Binder design against a hydrogenase maturation protease

The target is a hydrogenase maturation protease from Thermodesulfobacteriota, possibly a single domain of it.

Target sequence: MQTQCVVIGIGNPYLQDDRAGVVVVERLEQEGIPCRTEVVFTVGFEVMDKIRGCDQAIIVDACMLGNEPGSILEVGVDDIFTTHALVNSHAVTLGTTLKTGYVCFPEEMPADIRILLIEVKEIKEFTQQMSSEVEAAVDVVVERIKGMVAAREAGPPSRTSGATAWEQ

Starting minibinder sequence: GVEELRARIASVKIQISVYQAGKGYFQRYVARRGPETEADRAKIAQLESNISGLKDLREVLQEELREAEAAAQ

This is the structural model for those sequences.
């Protein structure tokens, strides 16, 4: 049976560092990633509509948690609600939206949802120019997602086999 | 303890919010798709039952919190 993966970039394509998720998706599209790609401007029902029916979703969004600009945080949906900094941030809207999907369409929601948050520096100007720290983070996230998608095509990785190999 | 009860109440409030949003989203989804089916009505009733149960749990936890706060003076 064929399974589906989607990469969703969330952001305003005209608002400085808030472009980060959008640029990640644009880069992946240009590189021909074998995974569906989507861009949304805001968190809402569109995100759920785009991930329903997939077995994996990778979501890229910006954050302002007070970390160093360009920092990258990878979390699952439940981590948003169990991490004090995240639950008191705008990330809770994304977490709540995704939880709503599980409530409404439990059999259609992806079993694997990964969220990559990029700490932004500035979102004050209507411009397509991003800060250098965020541009560097976009490059890292693009490569990380390519790795995730490549691992999926080779077959599901076993976490226990990897853990045994790296416990030394 | 009082801290644990506050955390549980906060968690239940979030769950209520999620289910209420889910009910609204599902109703709009059905409205866009066409005539409401019996399966659609059953799903809405399930969501309403979940919300009611969570609200009952919240009331129980809030009473336990009041008792714990009274005991701590």
């Amino acid at each position: 049976m064929q399974t589906q993966c989607v990469v969703i970039g969330i952001g305003n394509p005209y608002l400085q560092d808030d472009r980060a998720g959008v640029v990640v998706v644009e880069r992946l599209e240009q590189e021909g990633i074998p995974c569906r790609t989507e861009v949304v401007f805001t968190v809402g029902f569109e995100v759920m509509d785009k991930i329903r029916g997939c077995d994996q979703a990778i979501i890229v969004d910006a954050c302002m948690l007070g970390n160093e600009p360009g920092s990258i945080l990878e979390v699952g949906v439940d981590d948003i609600f169990t991490t004090h900094a995240l639950v008191n941030s705008h990330a809770v809207t994304l977490g709540t939206t995704l939880k709503t999907g599980y409530v409404c369409f439990p059999e259609e929601m992806p079993a694997d949802i990964r969220i990559l948050l990029i700490e932004v520096k500035e979102i004050k100007e209507f411009t397509q120019q991003m800060s250098s720290e965020v541009e560097a983070a976009v490059d890292v996230v693009v490569e990380r997602i390519k790795g995730m998608v490549a691992a999926r095509e080779a077959g599901p990785p076993s976490r226990t086999s990897g853990a045994t190999a790296w416990e030394q | 303890g009082v801290e644990e009860l506050r955390a549980r109440i906060a968690s239940v409030k979030i769950q209520i919010s999620v289910y209420q949003a889910g009910k609204g989203y599902f109703q709009r989804y059905v409205a866009r798709r066409g005539p409401e089916t019996e399966a659609d009505r059953a799903k809405i009733a399930q969501l309403e039952s979940n919300i009611s149960g969570l609200k009952d749990l919240r009331e129980v936890l809030q009473e336990e919190l009041r008792e714990a706060e009274a005991a701590a003076q």

Every structure here, and every rise, fall or tie in binding, is computed rather than measured.

Trial 1. The starting binder is our first template, the design to beat. Its first helix takes three replacements: phenylalanine 26 to leucine, arginine 28 to serine and tyrosine 29 to aspartate. Phe26 rests on the target's Cys104 and Phe105, Arg28 on its Phe45, and Tyr29 on its Phe105. Is binding gained or reduced? Prediction: reduced. The variant cannot be placed reliably. Losing aromatic rings around Phe105 may matter, but no single replacement can be blamed.

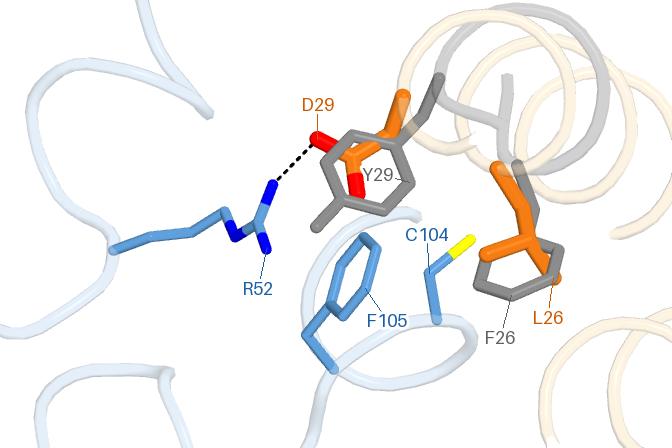
Tyrosine 29 to aspartate and phenylalanine 26 to leucine near the target's Arg52, Cys104 and Phe105, with old side chains gray, new ones orange and target residues blue. The close-ups each come from a single predicted structure, whose polar contacts are dashed; the text follows the consensus of the predictions, so the two can differ.

Trial 2. Ala21, in the binder's first helix, just grazes the target's Thr100. Is alanine 21 to valine affinity-enhancing, affinity-reducing or neutral? Prediction: affinity-reducing. The binding position becomes uncertain, perhaps because a branched side chain needs more room than this spot offers.

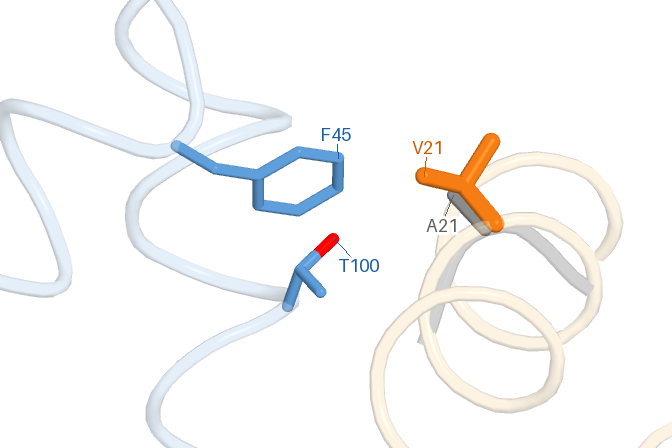
Alanine 21 to valine, with the target's Phe45 and Thr100.

Trial 3. The binder's Tyr25 lies against the target's Phe45, Met48, Cys104 and Phe105 and hydrogen-bonds to its Asp49. Does tyrosine 25 to phenylalanine make a weaker binder? Prediction: yes, weaker. No dependable arrangement emerges. Removing the hydroxyl may cost a polar contact while adding no nonpolar surface in return.

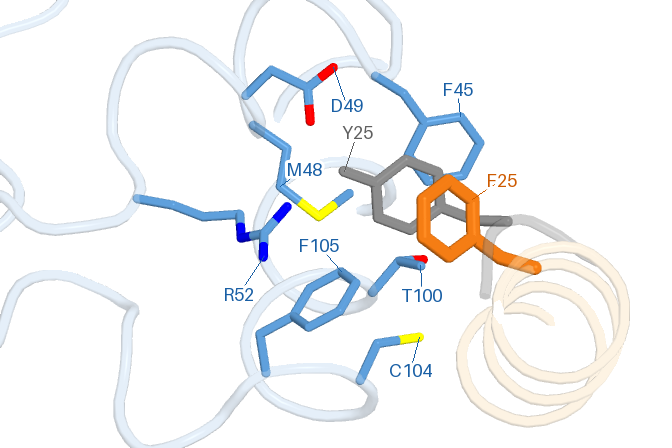
Tyrosine 25 to phenylalanine among target residues including Phe45, Met48, Asp49 and Phe105.

Trial 4. Glu59, in the binder's second helix, has no lasting contact with the target. With glutamate 59 to valine, would the binder hold on more firmly? Prediction: no, about as firmly as before. Valine makes no lasting contact either, which probably explains the tie. The template stays.

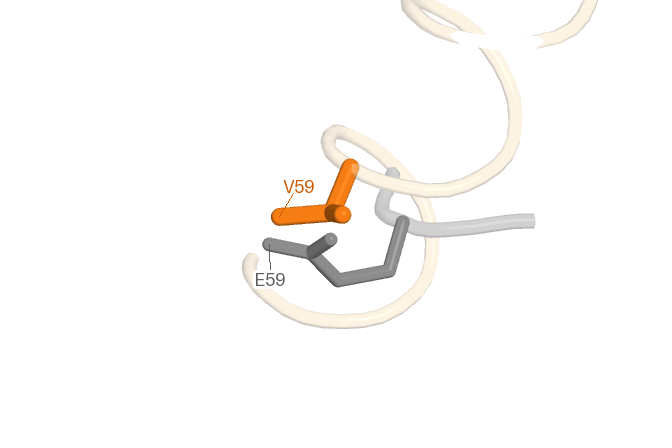
Glutamate 59 to valine, with no target residue near enough to draw.

Trial 5. Val18, in the binder's first helix, sits against Thr96, Lys99 and Thr100 of a target helix. Is binding gained or reduced with valine 18 to threonine? Prediction: greatly reduced. The fit can no longer be modelled with confidence. Threonine has nearly valine's shape but trades a methyl for a hydroxyl, so this site seems to favor a nonpolar group.

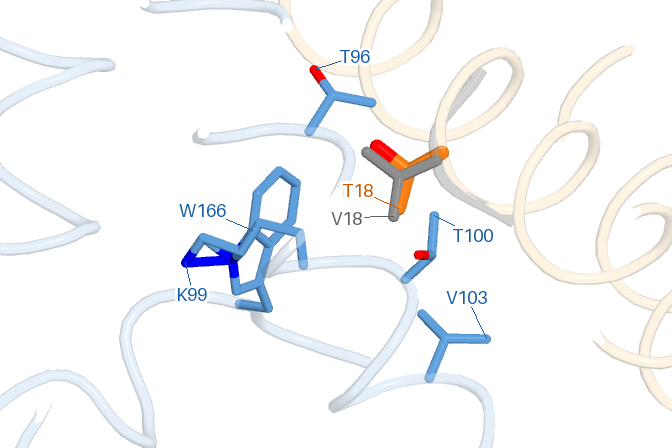
Valine 18 to threonine, with target residues including Thr96, Lys99 and Thr100.

Trial 6. Take tyrosine 25 to histidine, tyrosine 29 to methionine and leucine 47 to alanine together. Tyr25 meets the target's Phe45, Met48, Asp49, Cys104 and Phe105, Tyr29 meets its Phe105, and Leu47, in the second helix, brushes its Val103. How would you classify this variant? Prediction: strongly affinity-reducing. Its placement is uncertain. Each side chain shrinks, which may leave hydrophobic target surface uncovered, though their effects cannot be separated.

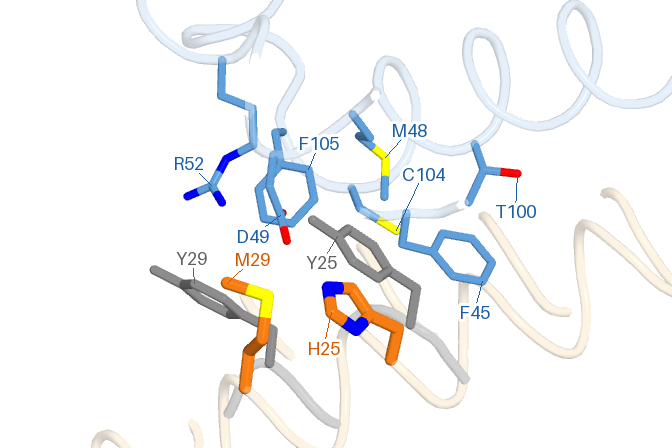
Tyrosine 25 to histidine and tyrosine 29 to methionine, near target residues including Phe45, Met48 and Phe105.

Trial 7. Now combine isoleucine 14 to leucine, tyrosine 19 to isoleucine and lysine 43 to glutamate. Ile14 touches the target's Phe81 and Tyr19 its Val103, while Lys43 leans on its Cys104 and hydrogen-bonds to the backbone of Val103. Is this a weaker binder? Prediction: yes, much weaker. No convincing complex forms. Glutamate cannot donate a hydrogen bond as lysine does, but the other replacements may contribute too.

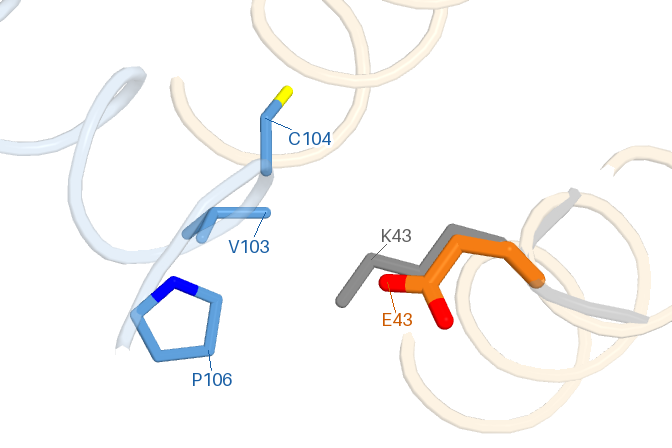
Lysine 43 to glutamate, overlaid on the template's pose, with the target's Val103, Cys104 and Pro106.

Trial 8. Consider tyrosine 25 to tryptophan, arginine 28 to lysine and leucine 47 to histidine. Tyr25 bonds to the target's Asp49 amid Phe45, Met48, Cys104 and Phe105, Arg28 rests on its Phe45, and Leu47 skims its Val103. Would this binder hold on more firmly? Prediction: yes, far more firmly, and it becomes the template. Trp25 covers Phe45, Met48 and Phe105, giving up Cys104 and the Asp49 bond. Lys28 has no steady partner, and His47 settles against Val103. The whole binder shifts: its Ala7 reaches the target's Asn88, its Ser11 hydrogen-bonds to the Val87 backbone, and its Ile14 leaves Phe81 for Val92. Its Val18 loses Lys99 and its Tyr19 loses Val103. Tryptophan's broad ring plausibly suits the hydrophobic patch, but the credit belongs to the set.

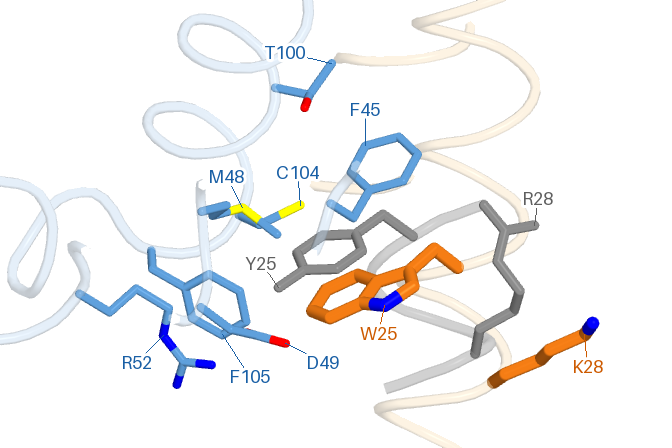
Tyrosine 25 to tryptophan and arginine 28 to lysine, with target residues including Phe45, Met48, Asp49 and Phe105.

Trial 9. In the new template, Ile14 of the first helix contacts the target's Val92 and Thr93. Is binding gained or reduced with isoleucine 14 to threonine? Prediction: gained, and the replacement is carried forward. Thr14 keeps the same partners, so the contacts do not explain the gain. A smaller, partly polar side chain may simply suit this mixed surface.

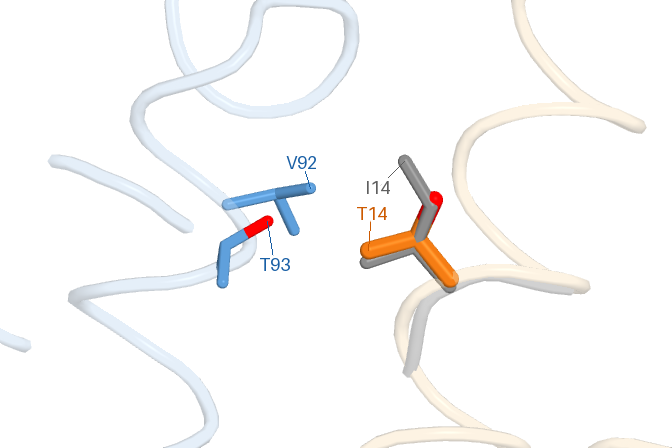
Isoleucine 14 to threonine, with the target's Val92 and Thr93.

Trial 10. The binder's His47 lies against the target's Val103. Is histidine 47 to leucine, which restores the starting residue, affinity-enhancing, affinity-reducing or neutral? Prediction: affinity-enhancing, so the template takes it on. Leu47 also meets Val103, and its hydrocarbon side chain probably matches valine better than a polar ring does. A successful set of replacements can evidently include one worth undoing.

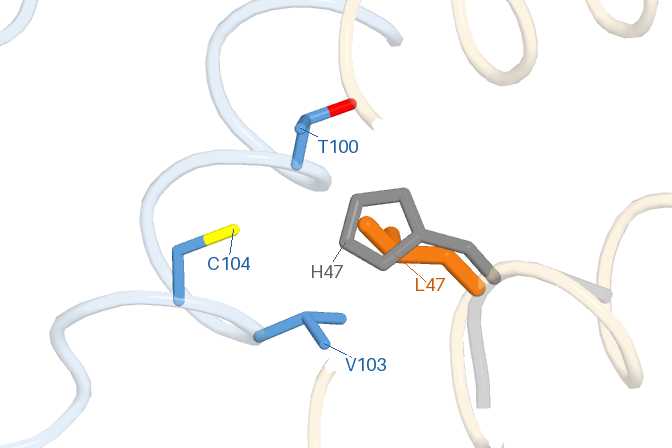
Histidine 47 to leucine, with the target's Thr100, Val103 and Cys104.

Trial 11. Gln15, in the binder's first helix, touches the target's Val92. Does glutamine 15 to leucine make a weaker binder? Prediction: yes, much weaker. Leu15 keeps Val92 and even adds the target's Phe81, so the contacts leave the loss unexplained. An extra hydrophobic contact is no guarantee of improvement.

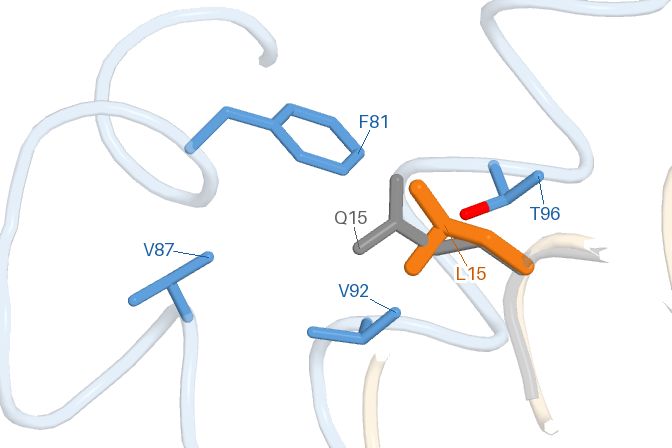
Glutamine 15 to leucine, with the target's Phe81, Val87, Val92 and Thr96.

Trial 12. The binder's Phe26 rests where a target helix runs into a loop, on Cys104 and Phe105. With phenylalanine 26 to tryptophan, would the binder hold on more firmly? Prediction: no, far less firmly. It has no trustworthy placement. The larger ring may not fit a space that phenylalanine fills well.

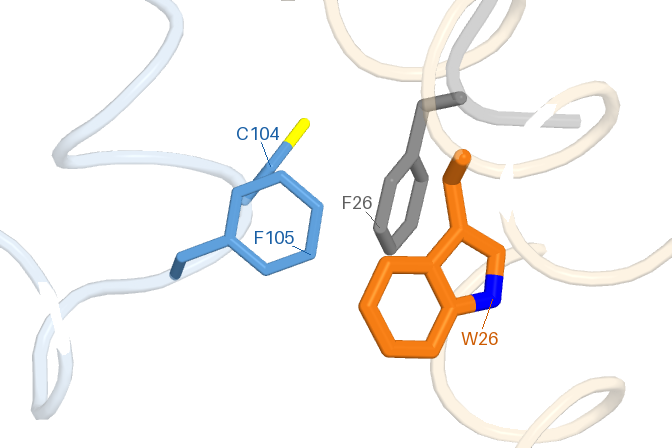
Phenylalanine 26 to tryptophan, with the target's Cys104 and Phe105.

Trial 13. The first helix takes glutamate 4 to leucine, arginine 8 to leucine and valine 18 to serine. Glu4 and Arg8 only graze the target's His84 and Asn88, respectively, while Val18 now sits on its Thr93, Thr96 and Thr97. Is binding gained or reduced? Prediction: greatly reduced. Neither leucine finds a stable partner, and Ser18 keeps Thr93 and Thr96 but loses Thr97, although the binder's Leu47 picks up Thr100. A polar residue at 18 is again a suspect, but this trial does not isolate it.

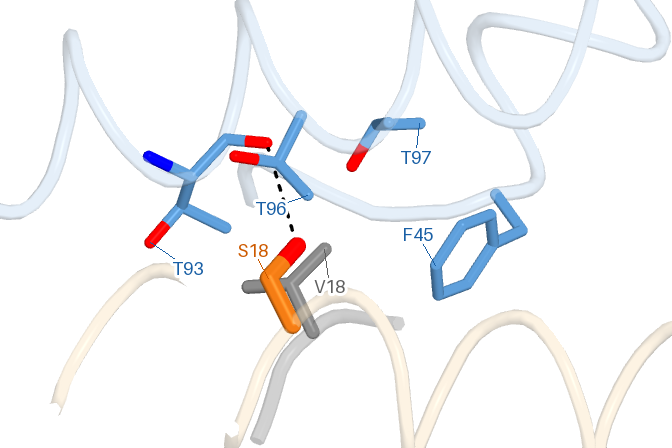
Valine 18 to serine, with the target's Phe45, Thr93, Thr96 and Thr97.

Trial 14. Lys43, in the binder's second helix, lies along the target's Val103 and Cys104, now hydrogen-bonding to the Cys104 backbone. How would you classify lysine 43 to histidine? Prediction: strongly affinity-reducing. The binder's position becomes doubtful. Histidine probably lacks the reach and flexibility that bring lysine's amino group to the end of the target helix.

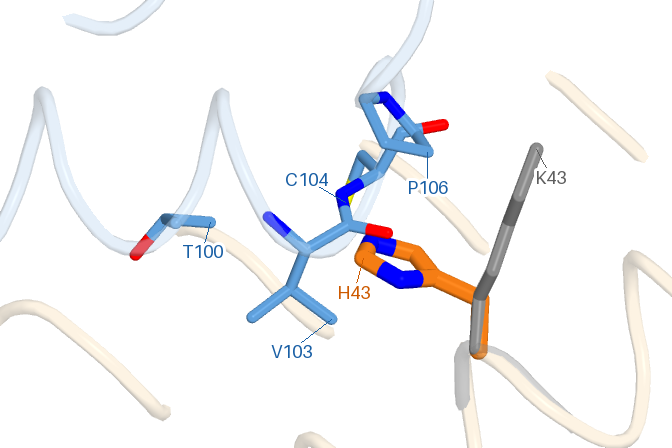
Lysine 43 to histidine, overlaid on the template's pose, with the target's Thr100, Val103, Cys104 and Pro106.

Trial 15. The binder's Val18 nestles against the target's Thr93, Thr96 and Thr97. Does valine 18 to histidine make a weaker binder? Prediction: yes, weaker. His18 retains Thr93 and Thr96 but loses Thr97, while the binder's Leu47 gains Thr100. Every substitute tried here is more polar than valine, which may better match the threonines' methyl groups.

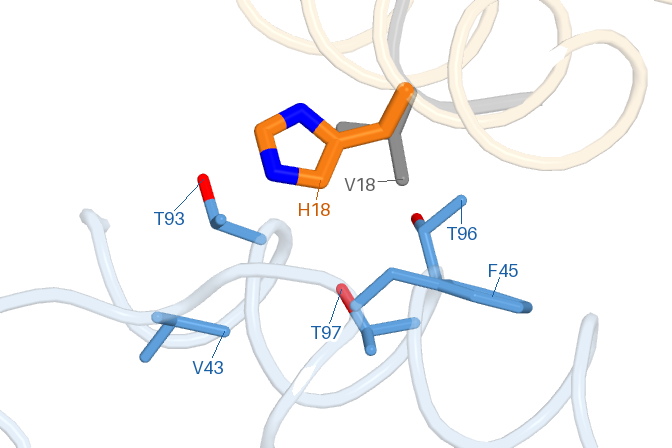
Valine 18 to histidine, with target residues including Thr93, Thr96 and Thr97.

Trial 16. In this template, Ala21 lightly touches the target's Phe45. With alanine 21 to leucine, would the binder hold on more firmly? Prediction: no, far less firmly. The complex cannot be modelled reliably. As with valine, added bulk probably crowds a close approach to the target.

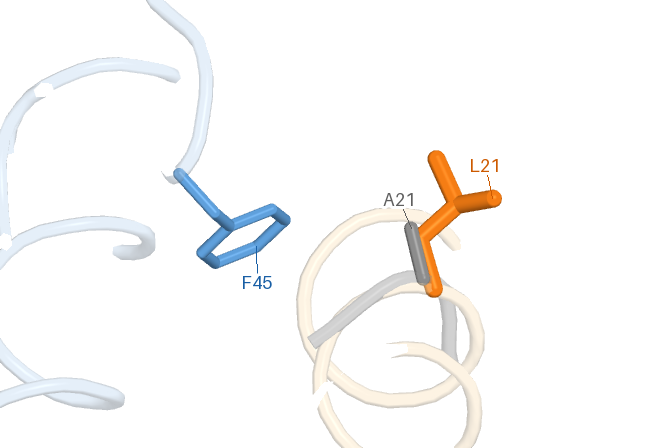
Alanine 21 to leucine, overlaid on the template's pose, with the target's Phe45.

The best design overall is the template from trial 10, carrying isoleucine 14 to threonine, tyrosine 25 to tryptophan and arginine 28 to lysine. Its interface is modelled with confidence, and it is predicted to bind far better than the starting design.

Final sequence: GVEELRARIASVKTQISVYQAGKGWFQKYVARRGPETEADRAKIAQLESNISGLKDLREVLQEELREAEAAAQ

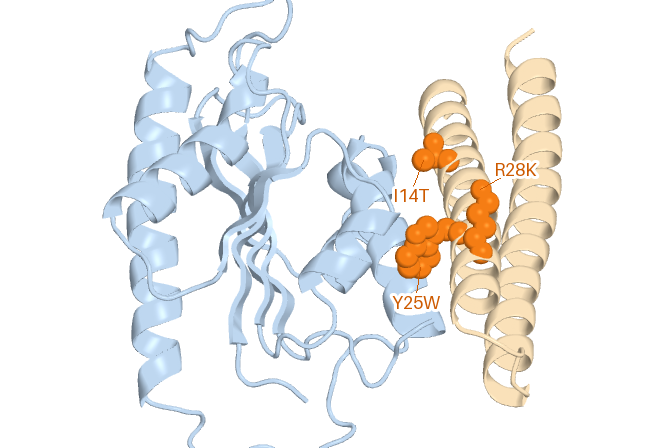
The final complex, with the target pale blue, the binder pale orange and side chains that differ from the start as orange spheres.

What does this target want from a binder? The predictions favor aromatic rings around its Phe45, Met48, Cys104 and Phe105, supplied by the binder's Trp25, Phe26 and Tyr29, the last also hydrogen-bonding to the target's Arg52. They favor compact, nonpolar Val18 against the target's threonines, with Tyr19 touching Thr96, and Thr14 and Gln15 at its Val92. Nearby, the binder's Ala7 meets Asn88 and its Ser11 bonds to the Val87 backbone. From the second helix, they favor a long hydrogen-bond donor, Lys43, for the target's Cys104 backbone, and nonpolar Leu47 alongside Gln46 at its Val103. On the binder, they argue against polar residues at 18, added bulk at 21 or 26, smaller rings at 25, leucine at 15 and shorter side chains at 43.